Mutations in a nanobody directed at a DUF503 domain-containing protein

The nanobody covers a patch of beta strands and an adjoining loop on its target, a DUF503 domain-containing protein from Thermotogae. The patch combines exposed leucine, tryptophan and valine side chains with several charged groups and accessible backbone. All structures and binding effects described here come from computation, and none has been measured.

Target sequence: MRFGRLTITAKLHMISSLKMKRSLLKHVLSRLRKDYNISIIESGLHDSKDWTELTVSIVALASGQIDSIFESIERDVSTINGLEVVSGEKETW

Starting nanobody sequence: QVQLQESGGGLVQAGGSLRLSCAVSGITISRISMYWYRQAPGKQRELVAIITKFGRTFYADSAKGRFTISRDNTKNTVYLQMDNLKPEDTAVYYCNAEYNGDAYWGQGTQVTVSS

Structure prediction before any mutation:
Amino acid sequence: MRFGRLTITAKLHMISSLKMKRSLLKHVLSRLRKDYNISIIESGLHDSKDWTELTVSIVALASGQIDSIFESIERDVSTINGLEVVSGEKETW
Amino acid sequence: QVQLQESGGGLVQAGGSLRLSCAVSGITISRISMYWYRQAPGKQRELVAIITKFGRTFYADSAKGRFTISRDNTKNTVYLQMDNLKPEDTAVYYCNAEYNGDAYWGQGTQVTVSS
């Protein structure tokens, strides 16, 4: 049994207010929760309209399954219009 | 209690340099991300720099190439080195931490860049 944490740092484009950011992230997080068996939150940068930090947690039988799921999540987030992933930091234990 | 205290602001001519410090007590900064924000008069507070708990750094476009965020975990202190300062950098600078669901802010330090 293994645990995984993915911390995504992303830049937000064309966001004019914190209200607009929160609306976008609500839809992003909802979609990821539907597509993956994960827990996900905005874990930092709450007071920036131009940046976000998202943290994902998962449990799986093997680290290879965690790695595959995290790669898929990073790819999906990278395809969202107006959202630019600048890093993804992964931990497993 | 968590406390953040900025220092190192002041008056400087355009092209000059300043180093800001943020002394932190009540939390250990080595395990969290730390941020610098700034607020110019009449403007919204904006992010300037990020240092992640993994030590990676990111910058707002206005700061990239001129500013450097760093930390000293033994002093529990975050720094912002600001080089090639411009009048547009004039603002109150705040350090910020988010820990255990709460946001913590310093009182800010004034940076004034004269032309």

Numbering runs sequentially along each chain and follows no antibody scheme. In the starting model, binder Y35, L47 and I50 gather around target L45, with the latter two also touching W51. Binder F58 rests on target T9, W51 and V86. Binder E98, in CDR3, hydrogen bonds to the target loop at L45 and H46, while framework residues Y37 and W105 lie against target D47. Binder S33 hydrogen bonds to target E53, and binder K53, R56 and D61 form salt bridges with target E91, E89 and K11, respectively. Each design is made from and compared with the template, meaning the best design so far, which is initially the starting nanobody.

The first design, R56K+F58H, makes the modelled interaction stronger. Both positions lie in CDR2. Binder H58 keeps the phenylalanine's packing on target T9, W51 and V86 and adds a hydrogen bond to S87. Binder K56 lies against target S87 and E89 but lacks the arginine's salt bridge. A ring that can both pack and hydrogen bond plausibly suits this border between nonpolar and polar surface, although the credit belongs to the pair. This design becomes the template.

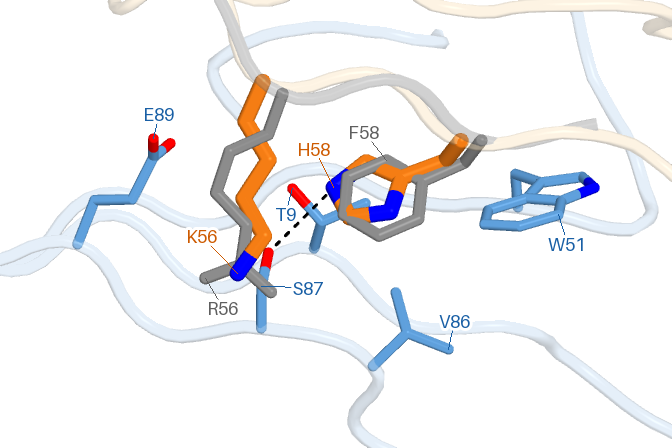
R56K+F58H beside target T9, W51, V86, S87 and E89, with old side chains in gray, new ones in orange and target residues in blue. Only one of the repeated predictions is pictured each time, with dashes for its possible hydrogen bonds; the text goes by what most predictions agree on, which may be fewer bonds.

With S33K+Y35H, both in CDR1, the modelled interaction becomes much weaker, and no reliable binding pose emerges. In the template, binder S33 only grazes target E53, and Y35 packs on target L45. A lysine might pair with the glutamate, but it may be too long for this space, and histidine offers the leucine less nonpolar surface. Either could be responsible, and neither is kept.

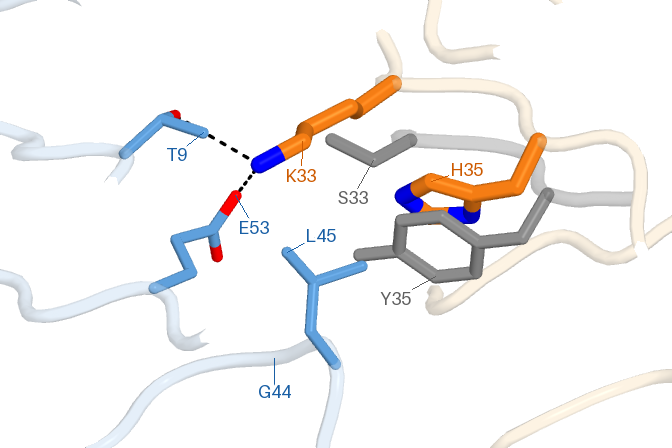
S33K+Y35H with target T9, G44, L45 and E53.

K53W+E98N also weakens the modelled interaction greatly, leaving the nanobody's placement uncertain. Binder K53, in CDR2, sits near the like charge of target R5, and tryptophan removes that charge at the price of considerable bulk. Binder E98 packs on target G44 and H46 and hydrogen bonds to H46 and to the backbone of L45 and H46. The shorter, neutral asparagine probably cannot reproduce that network, though its effect is not isolated here.

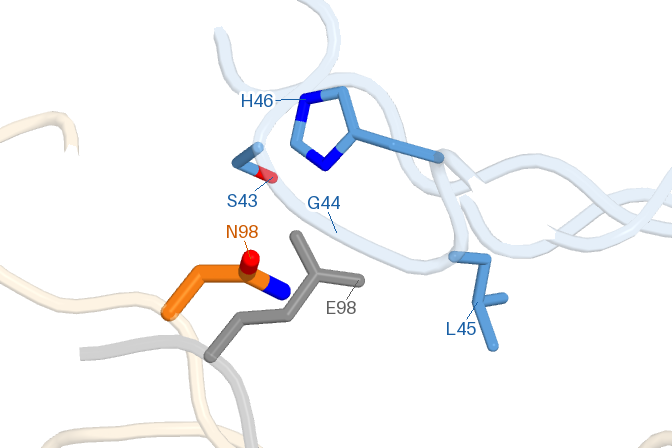
E98N with target S43, G44, L45 and H46.

For H58Y+E98Q, the modelled interaction is far weaker and the pose is again unresolved. Tyrosine is larger than binder H58 and places its polar group farther out, so it may not combine packing on target W51 with a bond to S87. Glutamine matches the length of binder E98 but replaces an accepting oxygen with a donor group. Both contact sites change at once, and the template stays as it is.

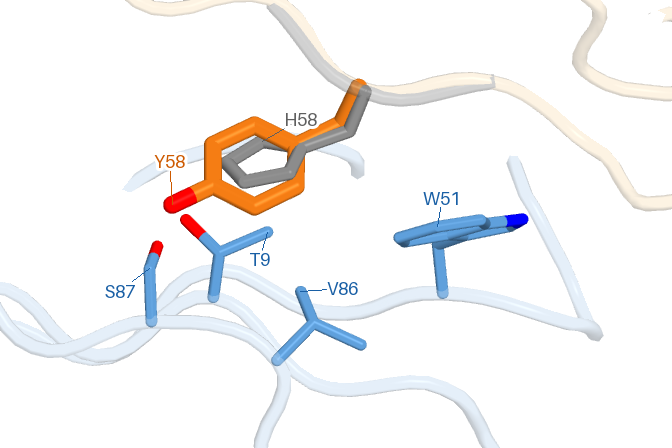
H58Y overlaid on the template's pose, with target T9, W51, V86 and S87.

The single mutation K53D produces a much weaker modelled interaction, with no dependable pose. Replacing the binder's lysine with an acid might seem to turn repulsion from target R5 into attraction. However, this part of CDR2 also faces target E89 and E91, and a negative charge may be unwelcome so near them. The mutation is dropped.

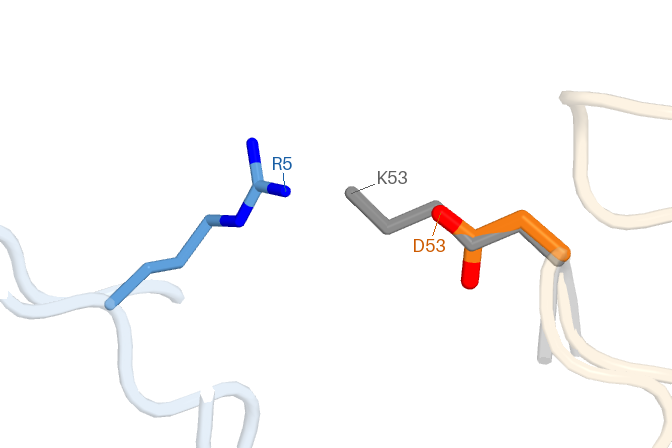
K53D overlaid on the template's pose, with target R5.

F54G strengthens the modelled interaction. The binder's CDR2 phenylalanine packs on target E89 and E91, whereas the glycine hydrogen bonds to E89 through its backbone. Elsewhere, binder Y35 gains a hydrogen bond to target E53, and K56 gains one to the backbone of target G88. A nonpolar ring is an indifferent partner for carboxylates, and removing it probably lets the loop settle against the strand. G54 joins K56 and H58 in the template.

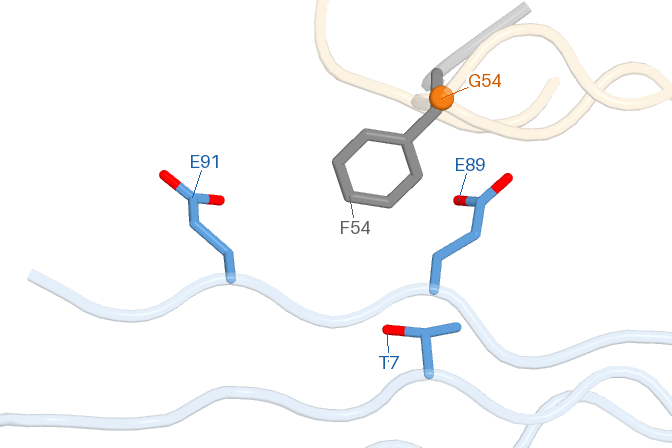
F54G with target T7, E89 and E91.

When T52Y+G55R is introduced, the modelled interaction weakens sharply and the complex has no well-defined arrangement. Binder T52 both packs on and hydrogen bonds to target E89, which G55 only brushes. Arginine would complement that glutamate in charge, but both mutations put large side chains into a compact CDR2 turn. Crowding or loss of the threonine's bond could explain the result.

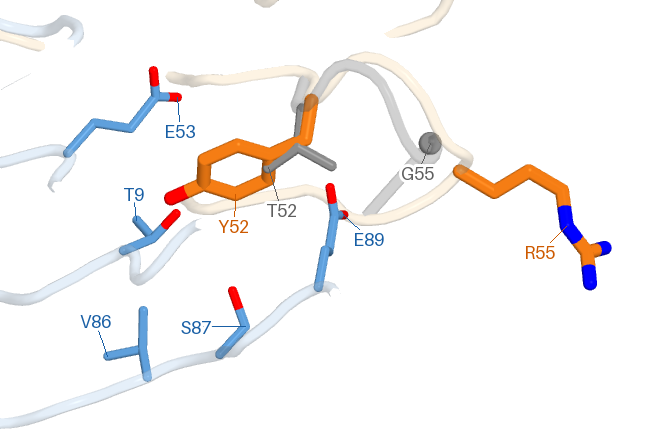
T52Y+G55R overlaid on the template's pose, with target T9, E53, V86, S87 and E89.

On its own, E98Q gives a weaker modelled interaction. Binder Q98 still touches target G44 but loses the packing on H46 and the hydrogen bonds to H46 and the loop backbone. Backbone NH groups need acceptors, and a carboxylate likely serves them better than an amide of the same size. The template retains E98.

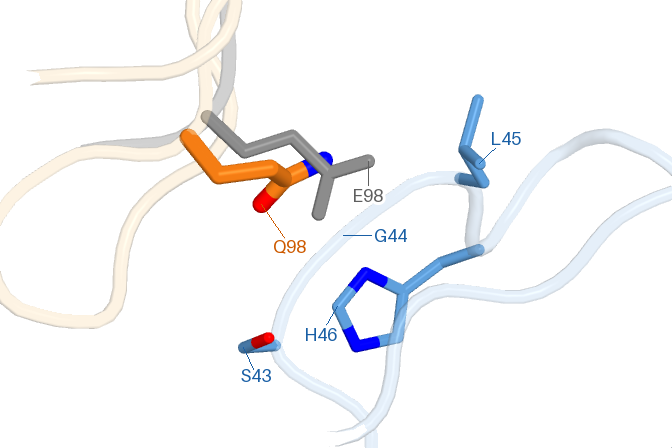
E98Q with target S43, G44, L45 and H46.

T28I+K53L yields a stronger modelled interaction. Binder position 28, in CDR1, makes no consistent target contact as either residue. Binder L53 only skims target R5, T7 and E89, but it removes the positive charge that stood near R5. The gain comes despite loss of the hydrogen bond between binder Y35 and target E53. Relief of repulsion without adding an acid is a reasonable explanation and fits the K53D result, although a contribution from I28 cannot be excluded. Both mutations enter the template.

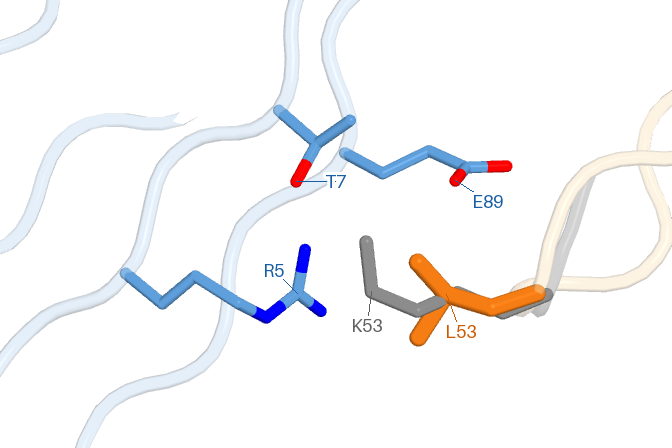
K53L with target R5, T7 and E89.

K56R+H58F, which restores the starting residues at both positions, leaves the modelled interaction much weaker. Binder R56 hydrogen bonds to target S87 but loses the lysine's bond to the G88 backbone and its packing on E89. Binder F58 packs on target T9, W51, V86 and S87, yet its ring cannot hydrogen bond to the serine. The result agrees with the first design and suggests that the placement of polar groups along this strand matters. K56 and H58 remain.

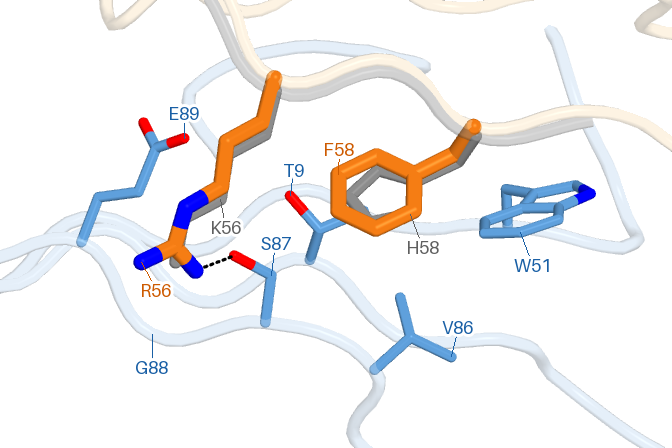
K56R+H58F with target T9, W51, V86, S87, G88 and E89.

A large drop in the modelled interaction follows T52V+K56R, for which no trustworthy pose is found. Valine has nearly the shape of binder T52 but lacks the hydroxyl that bonds to target E89. Arginine again replaces the lysine that reaches the target G88 backbone. Losing these neighbouring bonds together may loosen CDR2, but the share of each mutation is unknown.

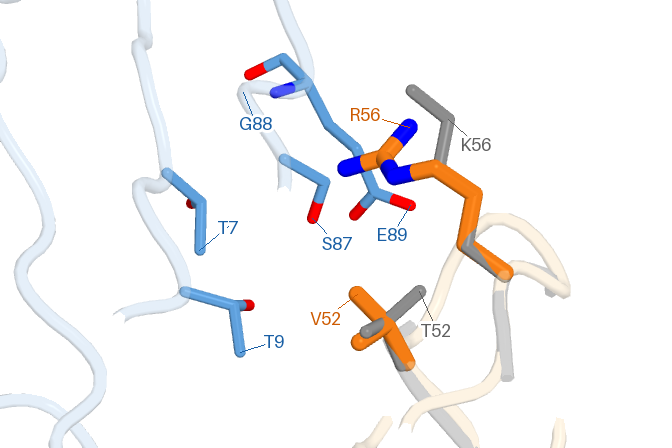
T52V+K56R overlaid on the template's pose, with target T7, T9, S87, G88 and E89.

I50L makes the modelled interaction far weaker, and the nanobody no longer docks convincingly. Binder I50, in CDR2, packs on target L45 and W51. Leucine has the same composition and is similarly nonpolar, but it branches one carbon farther from the backbone. This suggests that the site depends on side-chain shape, or on the strand geometry that isoleucine supports. I50 is retained.

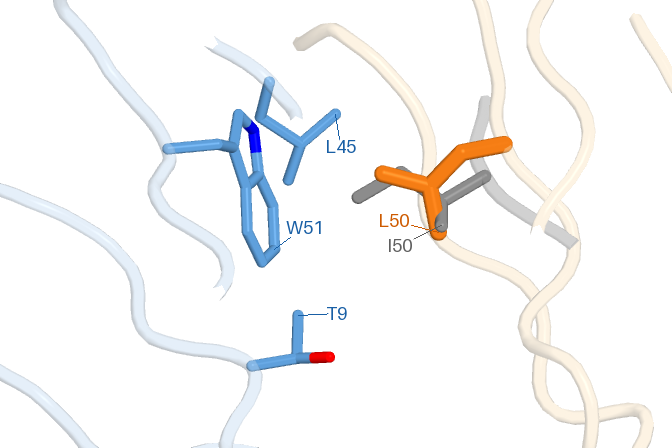
I50L with target T9, L45 and W51.

With T52D+Y59S, the modelled interaction is greatly weakened and the pose is indeterminate. Aspartate replaces the hydrogen-bond donor of binder T52 with a negative charge beside target E89, a likely source of repulsion. Binder Y59, also in CDR2, has only marginal contact with target W51, but reducing it to serine could affect the nanobody's own structure. Neither mutation is carried forward.

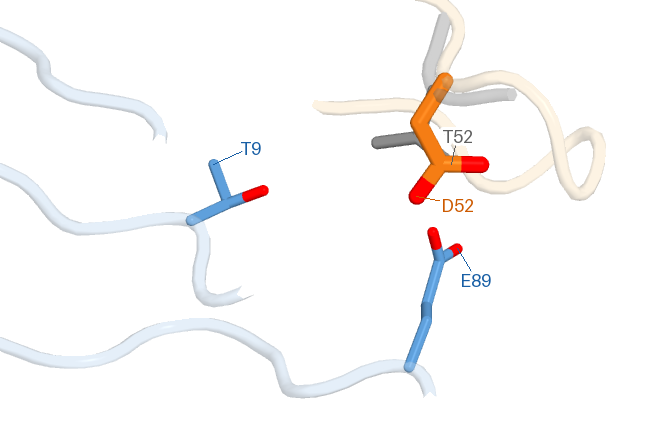
T52D overlaid on the template's pose, with target T9 and E89.

E98Q, now made in the template containing I28 and L53, weakens the modelled interaction. This time binder Q98 keeps the packing on target G44 and H46 and a hydrogen bond to H46, but the bonds to the L45 and H46 backbone disappear. The like-charge pairing with target D47 is removed, binder Y35 regains its bond to target E53, and binder L53 packs on target R5. These apparent gains do not compensate, which points to the backbone bonds as an important part of the glutamate's contribution.

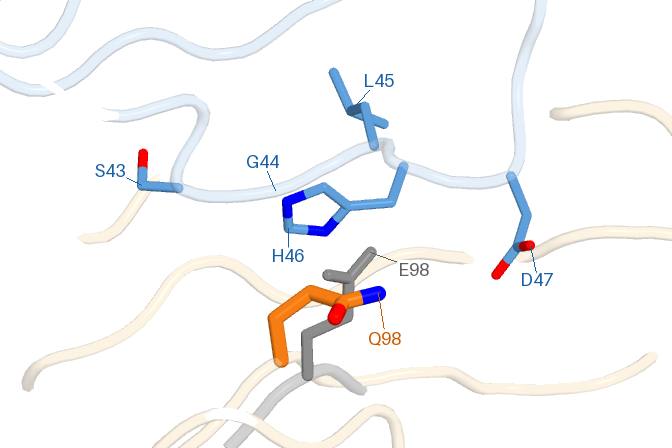
E98Q with target S43, G44, L45, H46 and D47.

In E98Q+Y99R, the modelled interaction is much weaker. Binder Q98 keeps most of the glutamate's contacts, including the bond to the target L45 backbone, but loses the one to the H46 backbone. Binder Y35 again bonds to target E53. Binder position 99, in CDR3, has no persistent target contact before or after mutation, so the contacts do not explain why the loss exceeds that of E98Q alone.

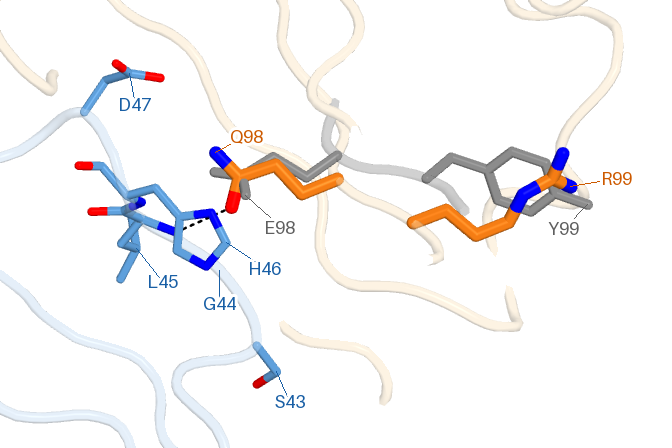
E98Q+Y99R with target S43, G44, L45, H46 and D47.

I50E+E98R weakens the modelled interaction severely and gives no credible pose. Glutamate at binder position 50 puts a charge where isoleucine packs on target L45 and W51. Arginine at position 98 could in principle pair with target D47, but it cannot accept hydrogen bonds from the loop backbone. Both mutations are chemically unpromising, and their effects cannot be separated.

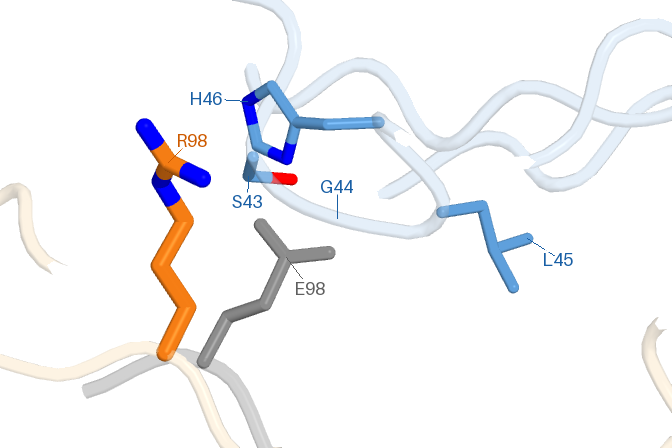
E98R with target S43, G44, L45 and H46.

The best design overall is T28I+K53L+F54G+R56K+F58H. Its modelled interaction is much stronger than that of the starting nanobody, and its interface is predicted with confidence.

Final nanobody sequence: QVQLQESGGGLVQAGGSLRLSCAVSGIIISRISMYWYRQAPGKQRELVAIITLGGKTHYADSAKGRFTISRDNTKNTVYLQMDNLKPEDTAVYYCNAEYNGDAYWGQGTQVTVSS

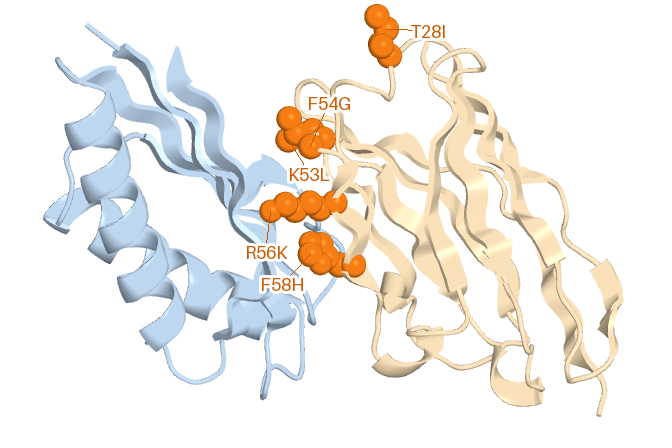
The whole final complex, with the target in pale blue, the binder in pale orange and side chains that differ from the start as orange spheres.

For this target, the predictions favor a closely fitted nonpolar centre bordered by well-placed hydrogen bonds. Target L45 and W51 are covered by binder Y35, L47 and I50, and at position 50 even leucine is a poor substitute. The target loop is best served by glutamate at binder position 98, which bonds to its backbone despite the nearby D47. Along the target strand from V86 to E89, the favored combination is a small hydroxyl-bearing T52, glycine at 54, and K56 together with H58. A neutral leucine at 53 appears suitable near target R5, though it was tested only alongside I28. Binder S33 bonds to target E53, while Y37, W105 and D61 supply framework contacts that were never varied. The predictions argue against an acid at binder position 53, against replacing E98 and, on the evidence of paired mutations only, against replacing T52 or crowding the CDR2 turn. Choosing a charge merely to complement the nearest target residue is not a reliable guide here.